The starting design is a 114-residue nanobody against an archaeal arsenate reductase, of which the sequence here may be one domain.

Target: MTFVYLYHYNRCSKSRQALQFLSDQSVSFELIDYHASPPSVETICDLIARSNHEPIEFVRKSSDLEFKPSGTLTDIATFLYTNPQHLQRPIIDVGTHVIIARPLKLLAVIPRFSSMFTDQ

Starting nanobody: DVQLQESGGGLVQAGGSLRLSCAASGSISSIYAMGWWRQAPGKEREFVARIIRGVSTLLADSVKGRFTISIDSAENTLALQMNRLKPEDTAVYYCFALKDRHYWGQGTQVTVSS

Here is the predicted structure of the unmutated complex.
Amino acid sequence: MTFVYLYHYNRCSKSRQALQFLSDQSVSFELIDYHASPPSVETICDLIARSNHEPIEFVRKSSDLEFKPSGTLTDIATFLYTNPQHLQRPIIDVGTHVIIARPLKLLAVIPRFSSMFTDQ
Amino acid sequence: DVQLQESGGGLVQAGGSLRLSCAASGSISSIYAMGWWRQAPGKEREFVARIIRGVSTLLADSVKGRFTISIDSAENTLALQMNRLKPEDTAVYYCFALKDRHYWGQGTQVTVSS
Repeated sequence: MTFVYLYHYNRCSKSRQALQFLSDQSVSFELIDYHASPPSVETICDLIARSNHEPIEFVRKSSDLEFKPSGTLTDIATFLYTNPQHLQRPIIDVGTHVIIARPLKLLAVIPRFSSMFTDQ
Repeated sequence: DVQLQESGGGLVQAGGSLRLSCAASGSISSIYAMGWWRQAPGKEREFVARIIRGVSTLLADSVKGRFTISIDSAENTLALQMNRLKPEDTAVYYCFALKDRHYWGQGTQVTVSS
């Protein structure tokens, strides 16, 4: 059984929505406080590589950031490790899939969650 | 940029096998991962398999034990060996390569008849 990880920031409403969703659905998960314990460069590369998101989507769109990082996937991951406040959240990792849950319904591409999101 | 060309799709009876190939060309240095997604009619894209840094493989649960992903480094070619095919494997299969962004092929149709 693949373990679920939630990369979470409590001051972010989208992140709180993801936390509430997982809790409400009784999903067993581990909460990663990435501000306190930034994931390693290798972990970030691996998260990006197991997603269908573009690497730059893992960088928050924020007025605080004058220049977005560019270059290889490793360059972007290094920027995020060094500047964890710029990591996009929430990130839900179910092993086979990594999803930036903005909006939450993007989780529907994960088979174990697909029935929890209706067209209506 | 990276250009991807899939081949090897087709029609096969249930229980049969197919081997998909994806040739990568262009600026292919620093490709971090390659893999396959598929899309069945009326459904969202579904992850099938990926290989990270040419060595670390990950397969969807629905294909574990039946599909194998590999890279032929001599020809810069990604392969997906698909065995014991089922009608539910019917889909357009898309190759991808991850470098600075995702690059996608145009897809190849796999149809499994019962």

Residues are numbered sequentially along each chain, not by an antibody scheme. All structures and binding effects are computed estimates that await experimental confirmation.

The nanobody sits on a largely helical patch around target Ala49. Its Tyr32 (CDR1) and Leu98 (CDR3) share that alanine and target Leu73, while its His102 (CDR3) and framework Trp37 meet the adjoining loop. In CDR2, binder Arg50 hydrogen-bonds to the backbone of target Ala49, binder Ile52 and Leu58 lean on the target's own Arg50, and binder Arg53 forms a salt bridge with target Glu42. This design is the first reference, the best so far, on which changes are made and judged.

## Round 1: L98I and H102K

Binder Leu98 rests against target Ile48, Ala49, Pro55 and Leu73, and binder His102 lies against target Glu54, with a backbone hydrogen bond to it. Changing both reduces predicted binding sharply. The model finds no reliable placement, so contacts cannot explain the loss, and the reference stays.

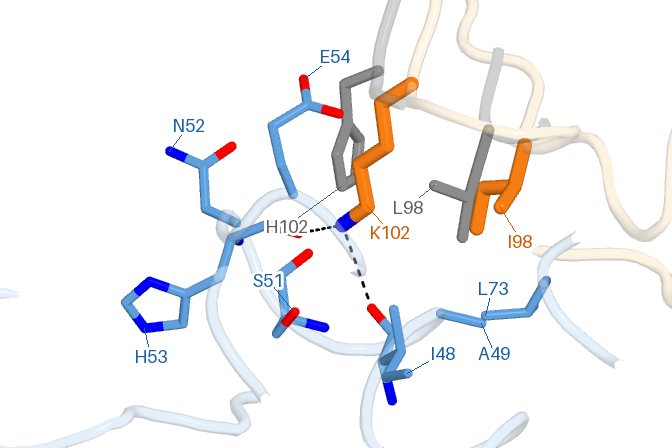
L98I and H102K near target Ile48, Ala49, Glu54 and Leu73, with old side chains gray, new ones orange and target residues blue. Only one of the repeated predictions is pictured each time, with dashes for its possible hydrogen bonds; some don't hold up in repeat predictions, and the text doesn't count them.

## Round 2: Y32P and L98I

Binder Tyr32, which covers target Cys45, Ala49 and Leu73, becomes proline, and Leu98 on the same patch becomes isoleucine. By the model, this variant is much less likely to bind. Pro32 reaches only target Leu73, and Ile98 loses target Ile48. The nanobody shifts, its Arg50 trading the backbone hydrogen bond for a salt bridge with target Asp46. Thinner nonpolar packing may be the cost, though neither change is isolated.

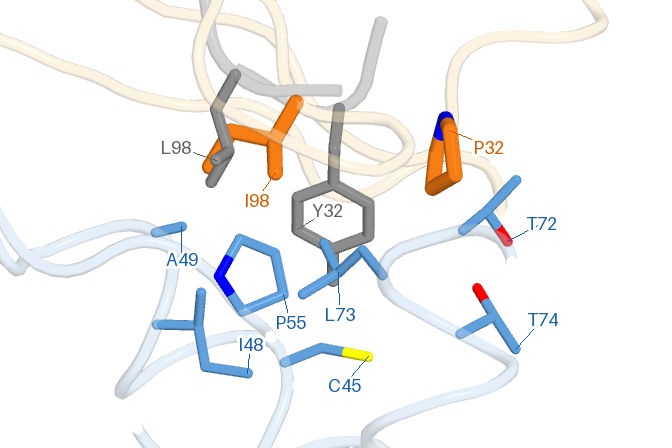
Y32P and L98I beside target Cys45, Ala49, Pro55 and Leu73.

## Round 3: Y32M and H102D

Methionine replaces the binder's ring over target Cys45, Ala49 and Leu73, and aspartate replaces its histidine at target Glu54. Predicted binding is greatly reduced, with no dependable pose. Repulsion between Asp102 and target Glu54 is plausible, but the missing ring could matter too.

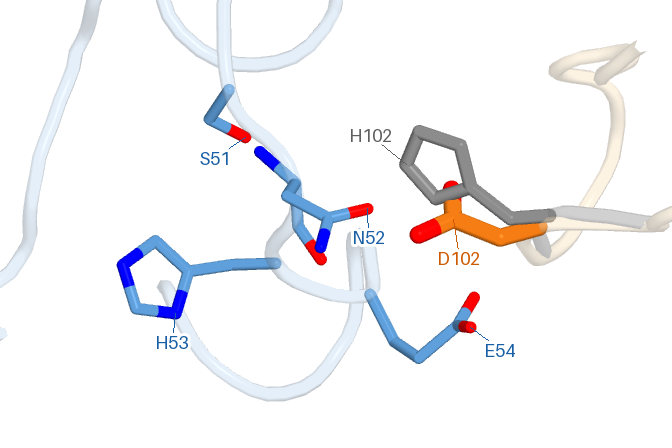
H102D laid onto the reference pose, near target Ser51 to Glu54.

## Round 4: Y32K and K99L

Binder Tyr32 on the nonpolar patch becomes lysine, while CDR3 Lys99, which grazes target Pro55 and Leu73, becomes leucine. A large reduction in predicted binding follows. In a shifted pose, Lys32 only brushes target Thr74, and Leu99 makes a backbone-to-backbone hydrogen bond with target Leu73. That bond apparently cannot offset the lost packing.

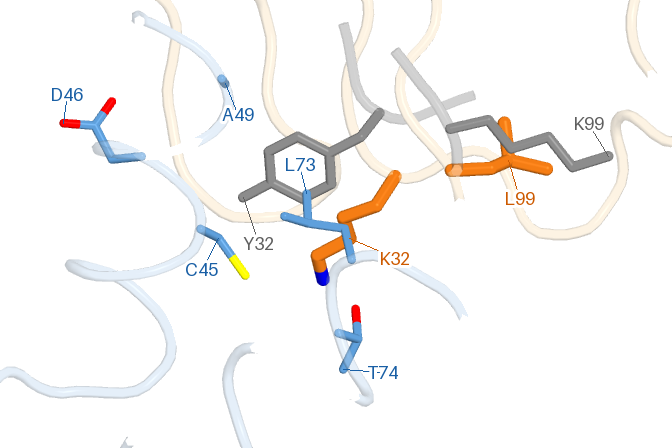
Y32K and K99L with target Cys45, Ala49, Leu73 and Thr74.

## Round 5: L98I

Binder Leu98, in contact with target Ile48, Ala49, Pro55 and Leu73, now changes alone. Predicted binding is reduced. Ile98 keeps only target Ala49, although binder Lys99 gains a backbone hydrogen bond with target Leu73. Isoleucine branches closer to the backbone than leucine, and in this pose that shape seems to fill the site less well.

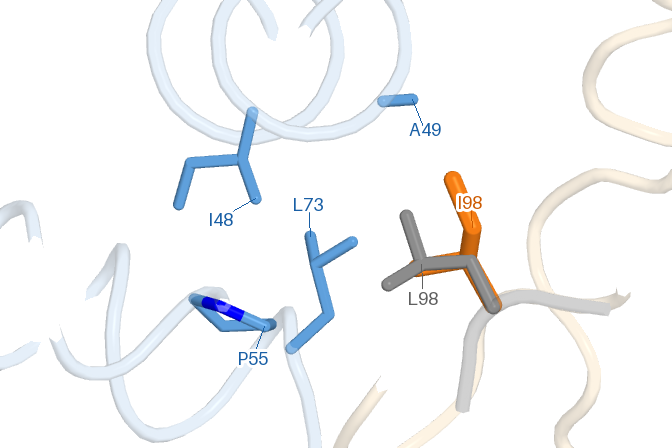
L98I among target Ile48, Ala49, Pro55 and Leu73.

## Round 6: L98I and R101T

The same leucine change is paired with threonine at CDR3 Arg101, which lightly touches target Glu54 and Pro55. The model makes binding far less likely. Thr101 hydrogen-bonds to target Glu54, but Ile98 again holds only target Ala49. The drop exceeds that of L98I alone, perhaps because a positive charge near the glutamate is gone.

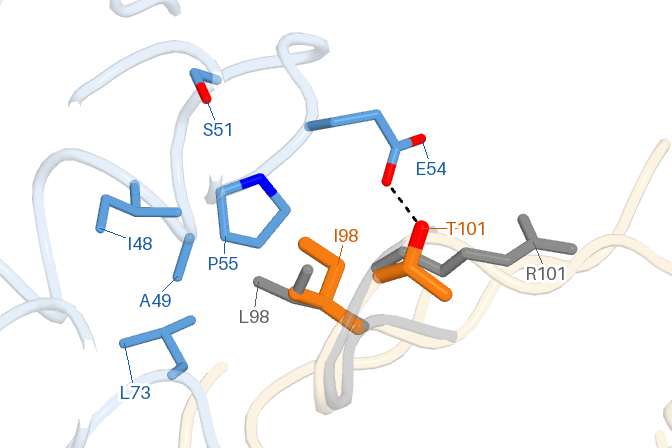
L98I and R101T near target Ala49, Glu54, Pro55 and Leu73.

## Round 7: H102K

Binder His102, lying against target Glu54, becomes lysine on its own. The variant is less likely to bind, by the model. Lys102 keeps the glutamate contacts and adds hydrogen bonds to the target backbone at Ile48, Ser51 and His53. However, binder Arg50 loses its bond to target Ala49 and sits close to the like charge of target Arg50. These costs may outweigh the local gain.

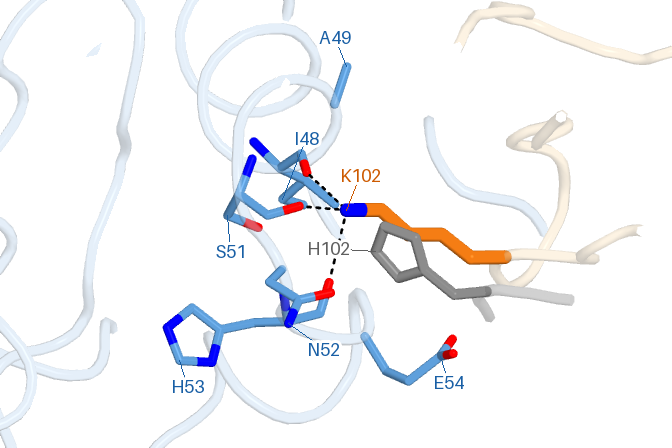
H102K with target Ile48, Ser51, His53 and Glu54.

## Round 8: Y32W

Tryptophan takes the place of binder Tyr32 over target Cys45, Ala49 and Leu73. Predicted binding is strongly reduced, and the model cannot settle on a placement. Aromatic character alone seems insufficient here, and the larger ring may not fit.

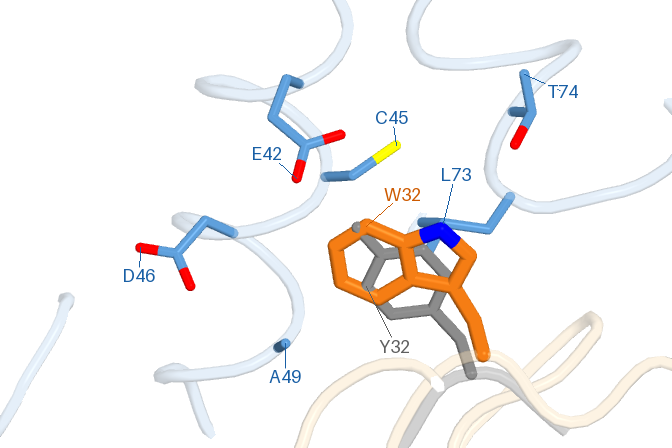
Y32W beside target Cys45, Ala49 and Leu73.

## Round 9: I52R

Binder Ile52 in CDR2, resting on target Ala49 and Arg50, becomes arginine. This reduces predicted binding. Arg52 forms a salt bridge with target Glu42, but binder Arg53 loses its own bridge to that residue. The change appears to give up packing merely to swap the glutamate's partner.

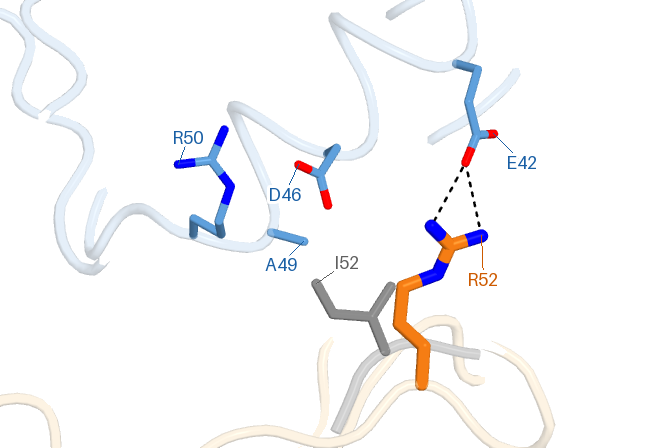
I52R near target Glu42, Asp46, Ala49 and Arg50.

## Round 10: R50M and H102N

Binder Arg50, bonded to the backbone of target Ala49, becomes methionine, and binder His102 at target Glu54 becomes asparagine. Binding is much less likely, by the model, and no trustworthy pose emerges. Methionine cannot donate arginine's side-chain hydrogen bonds, which may contribute, but the two effects cannot be separated.

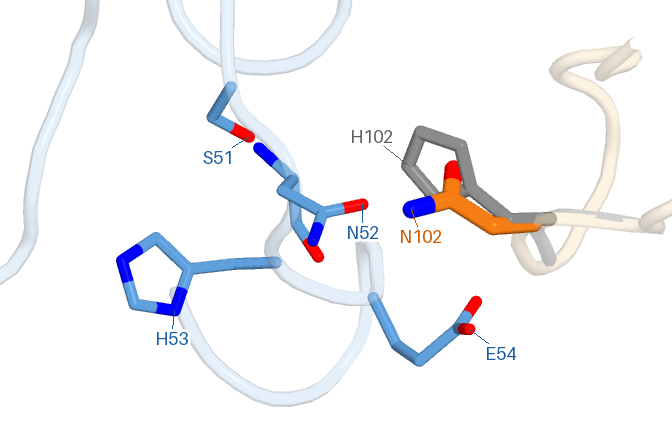
H102N laid onto the reference pose, beside target Ser51 to Glu54.

## Round 11: R50D and L98I

Both changes fall on binder residues touching target Ala49, one from CDR2 and one from CDR3. Predicted binding is heavily reduced, and the placement is uncertain. L98I is already unfavorable on this reference, and a short acidic side chain replacing the arginine probably adds to the loss.

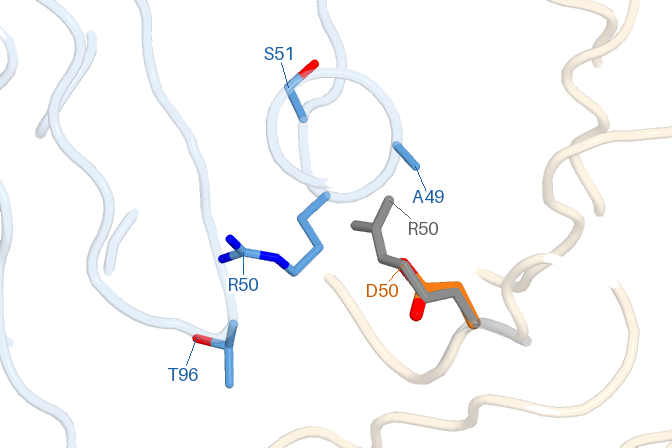
R50D laid onto the reference pose, near target Ala49, Arg50 and Ser51.

## Round 12: Y32R and I52G

Binder Tyr32 and Ile52, which both help cover target Ala49, become arginine and glycine. The model finds the pair far less likely to bind and offers no firm pose. Charge on a nonpolar patch and the removal of a packing side chain are both possible causes.

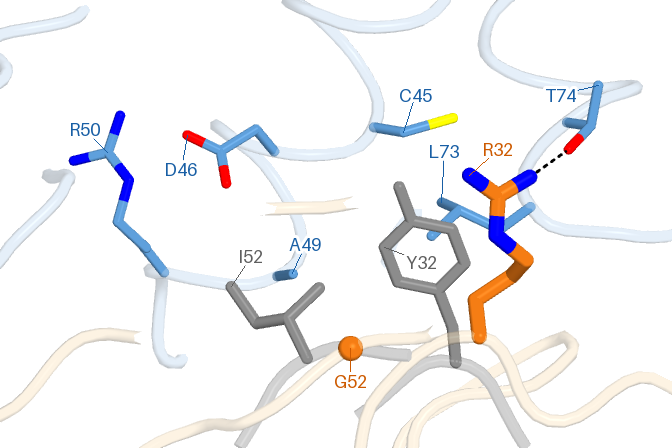
Y32R and I52G with target Cys45, Ala49, Arg50 and Leu73.

## Round 13: L59T and L98W

Binder Leu59 in CDR2, which just reaches target Thr96, becomes threonine, and binder Leu98, amid target Ile48, Ala49, Pro55 and Leu73, becomes tryptophan. Predicted binding is reduced by a wide margin. Without a reliable pose, crowding by tryptophan is only a guess. The starting design is still the reference.

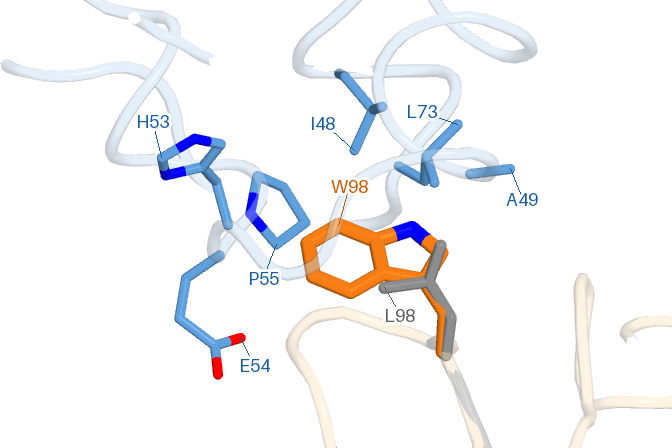
L98W laid onto the reference pose, among target Ile48, Ala49, Pro55 and Leu73.

## Round 14: A33V

Binder Ala33 in CDR1, in marginal contact with target Ala49, becomes valine. Predicted binding is greatly improved, and this variant becomes the reference.

Val33 presses against target Leu73, and the nanobody resettles. Binder Tyr32 leaves target Ala49 and gains Thr74, binder Trp37 gains target Arg50 and Ser51, and binder Arg50 gives up its hydrogen bond to the target backbone. The added methyl groups likely fill space beside the leucine and favor a better seating of the whole face.

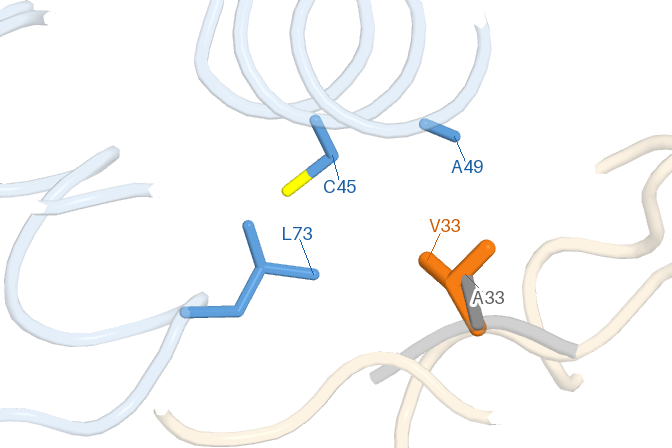
A33V with target Cys45, Ala49 and Leu73, the old binder laid onto the new pose.

## Round 15: H102K

Lysine again replaces binder His102, which in the new reference touches and hydrogen-bonds to both target Ile48 and Glu54. Predicted binding is essentially unchanged, and the change is not kept. Lys102 bonds to the target backbone at Ile48, Ser51 and His53, and binder Trp37 to that of target Ala49, while binder Arg101 loses target Glu54. The histidine is already well engaged, so gains and losses may cancel.

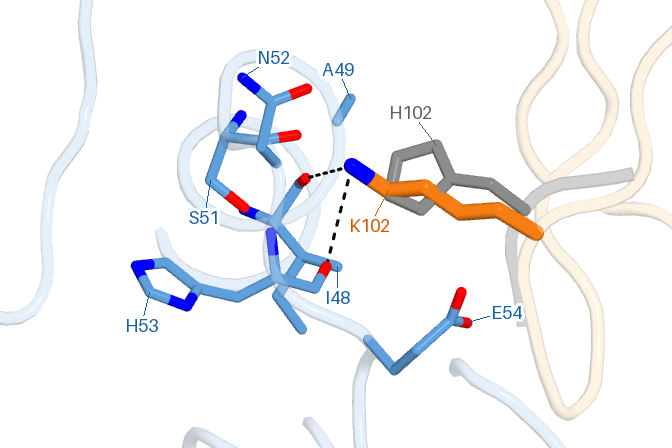
H102K beside target Ile48, Ser51, His53 and Glu54.

## Round 16: L98I and H102K

The pair from round 1 returns on the Val33 reference, where binder Leu98 contacts target Ile48, Ala49, Pro55 and Leu73, and binder His102 holds target Ile48 and Glu54. By the model, the variant is more likely to bind, and both changes are carried forward.

Lys102 and Trp37 make the same bonds as in round 15. Ile98 touches target Ala49 and Leu73, whereas in round 5 it reaches only the alanine. Since H102K alone is neutral here, L98I appears to tip the balance. It may suit the shifted pose, but it touches less than leucine does, so the contacts do not explain the gain.

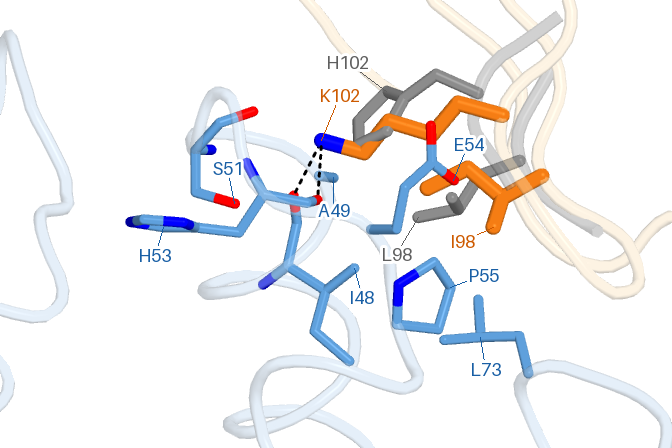
L98I and H102K among target Ile48, Ala49, Ser51, His53, Glu54 and Leu73.

## Round 17: R50M and L58F

Binder Arg50, now lying on target Asp46 and Ala49 and salt-bridged to the aspartate, becomes methionine. Binder Leu58, which skims target Asp46 and Arg50, becomes phenylalanine. Predicted binding is severely reduced, with no dependable placement, and the reference stands. The missing charge is a likely factor, though the added ring could also interfere.

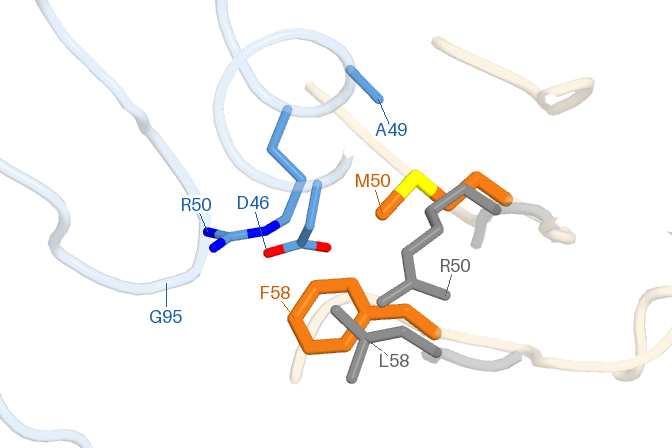
R50M and L58F near target Asp46, Ala49, Arg50 and Gly95.

## The resulting design

The best design is that of round 16, carrying A33V, L98I and H102K. Its predicted binding is much improved over the start, and its interface is modelled with confidence.

Final nanobody: DVQLQESGGGLVQAGGSLRLSCAASGSISSIYVMGWWRQAPGKEREFVARIIRGVSTLLADSVKGRFTISIDSAENTLALQMNRLKPEDTAVYYCFAIKDRKYWGQGTQVTVSS

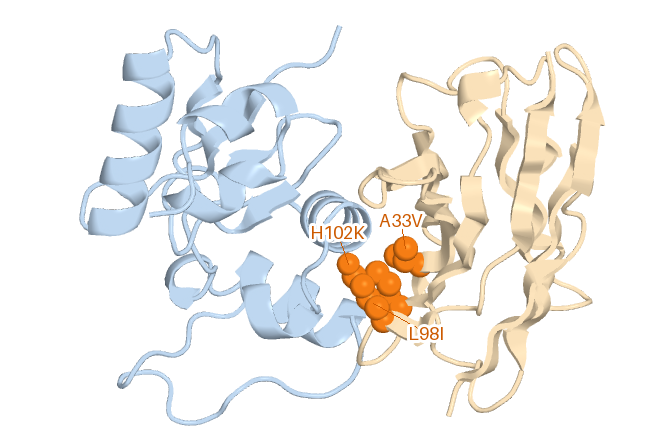
The whole final complex, with the target pale blue, the binder pale orange and side chains that differ from the start as orange spheres.

The predictions favor closely fitted nonpolar cover over target Cys45, Ala49 and Leu73. The binder supplies this with tyrosine at 32, a small branched valine at 33, phenylalanine at 96 and a medium aliphatic side chain at 98. Val33 is the clearest single gain. Isoleucine at 98 is favored only alongside Val33 and Lys102, so a change rejected in one pose can deserve another try in the next.

Around that core, the favored binder has Arg50 paired with target Asp46, Trp37 bonded to the backbone of target Ala49, and a hydrogen-bond donor at 102, where lysine reaches the backbone of target Ile48, Ser51 and His53.

The predictions disfavor tryptophan at binder position 32 and an arginine at 52 that competes for target Glu42. On the weaker evidence of paired changes, they also argue against the other replacements tried for Tyr32, removing binder Arg50 or Arg101, a bulky ring at 98, and aspartate or asparagine at 102.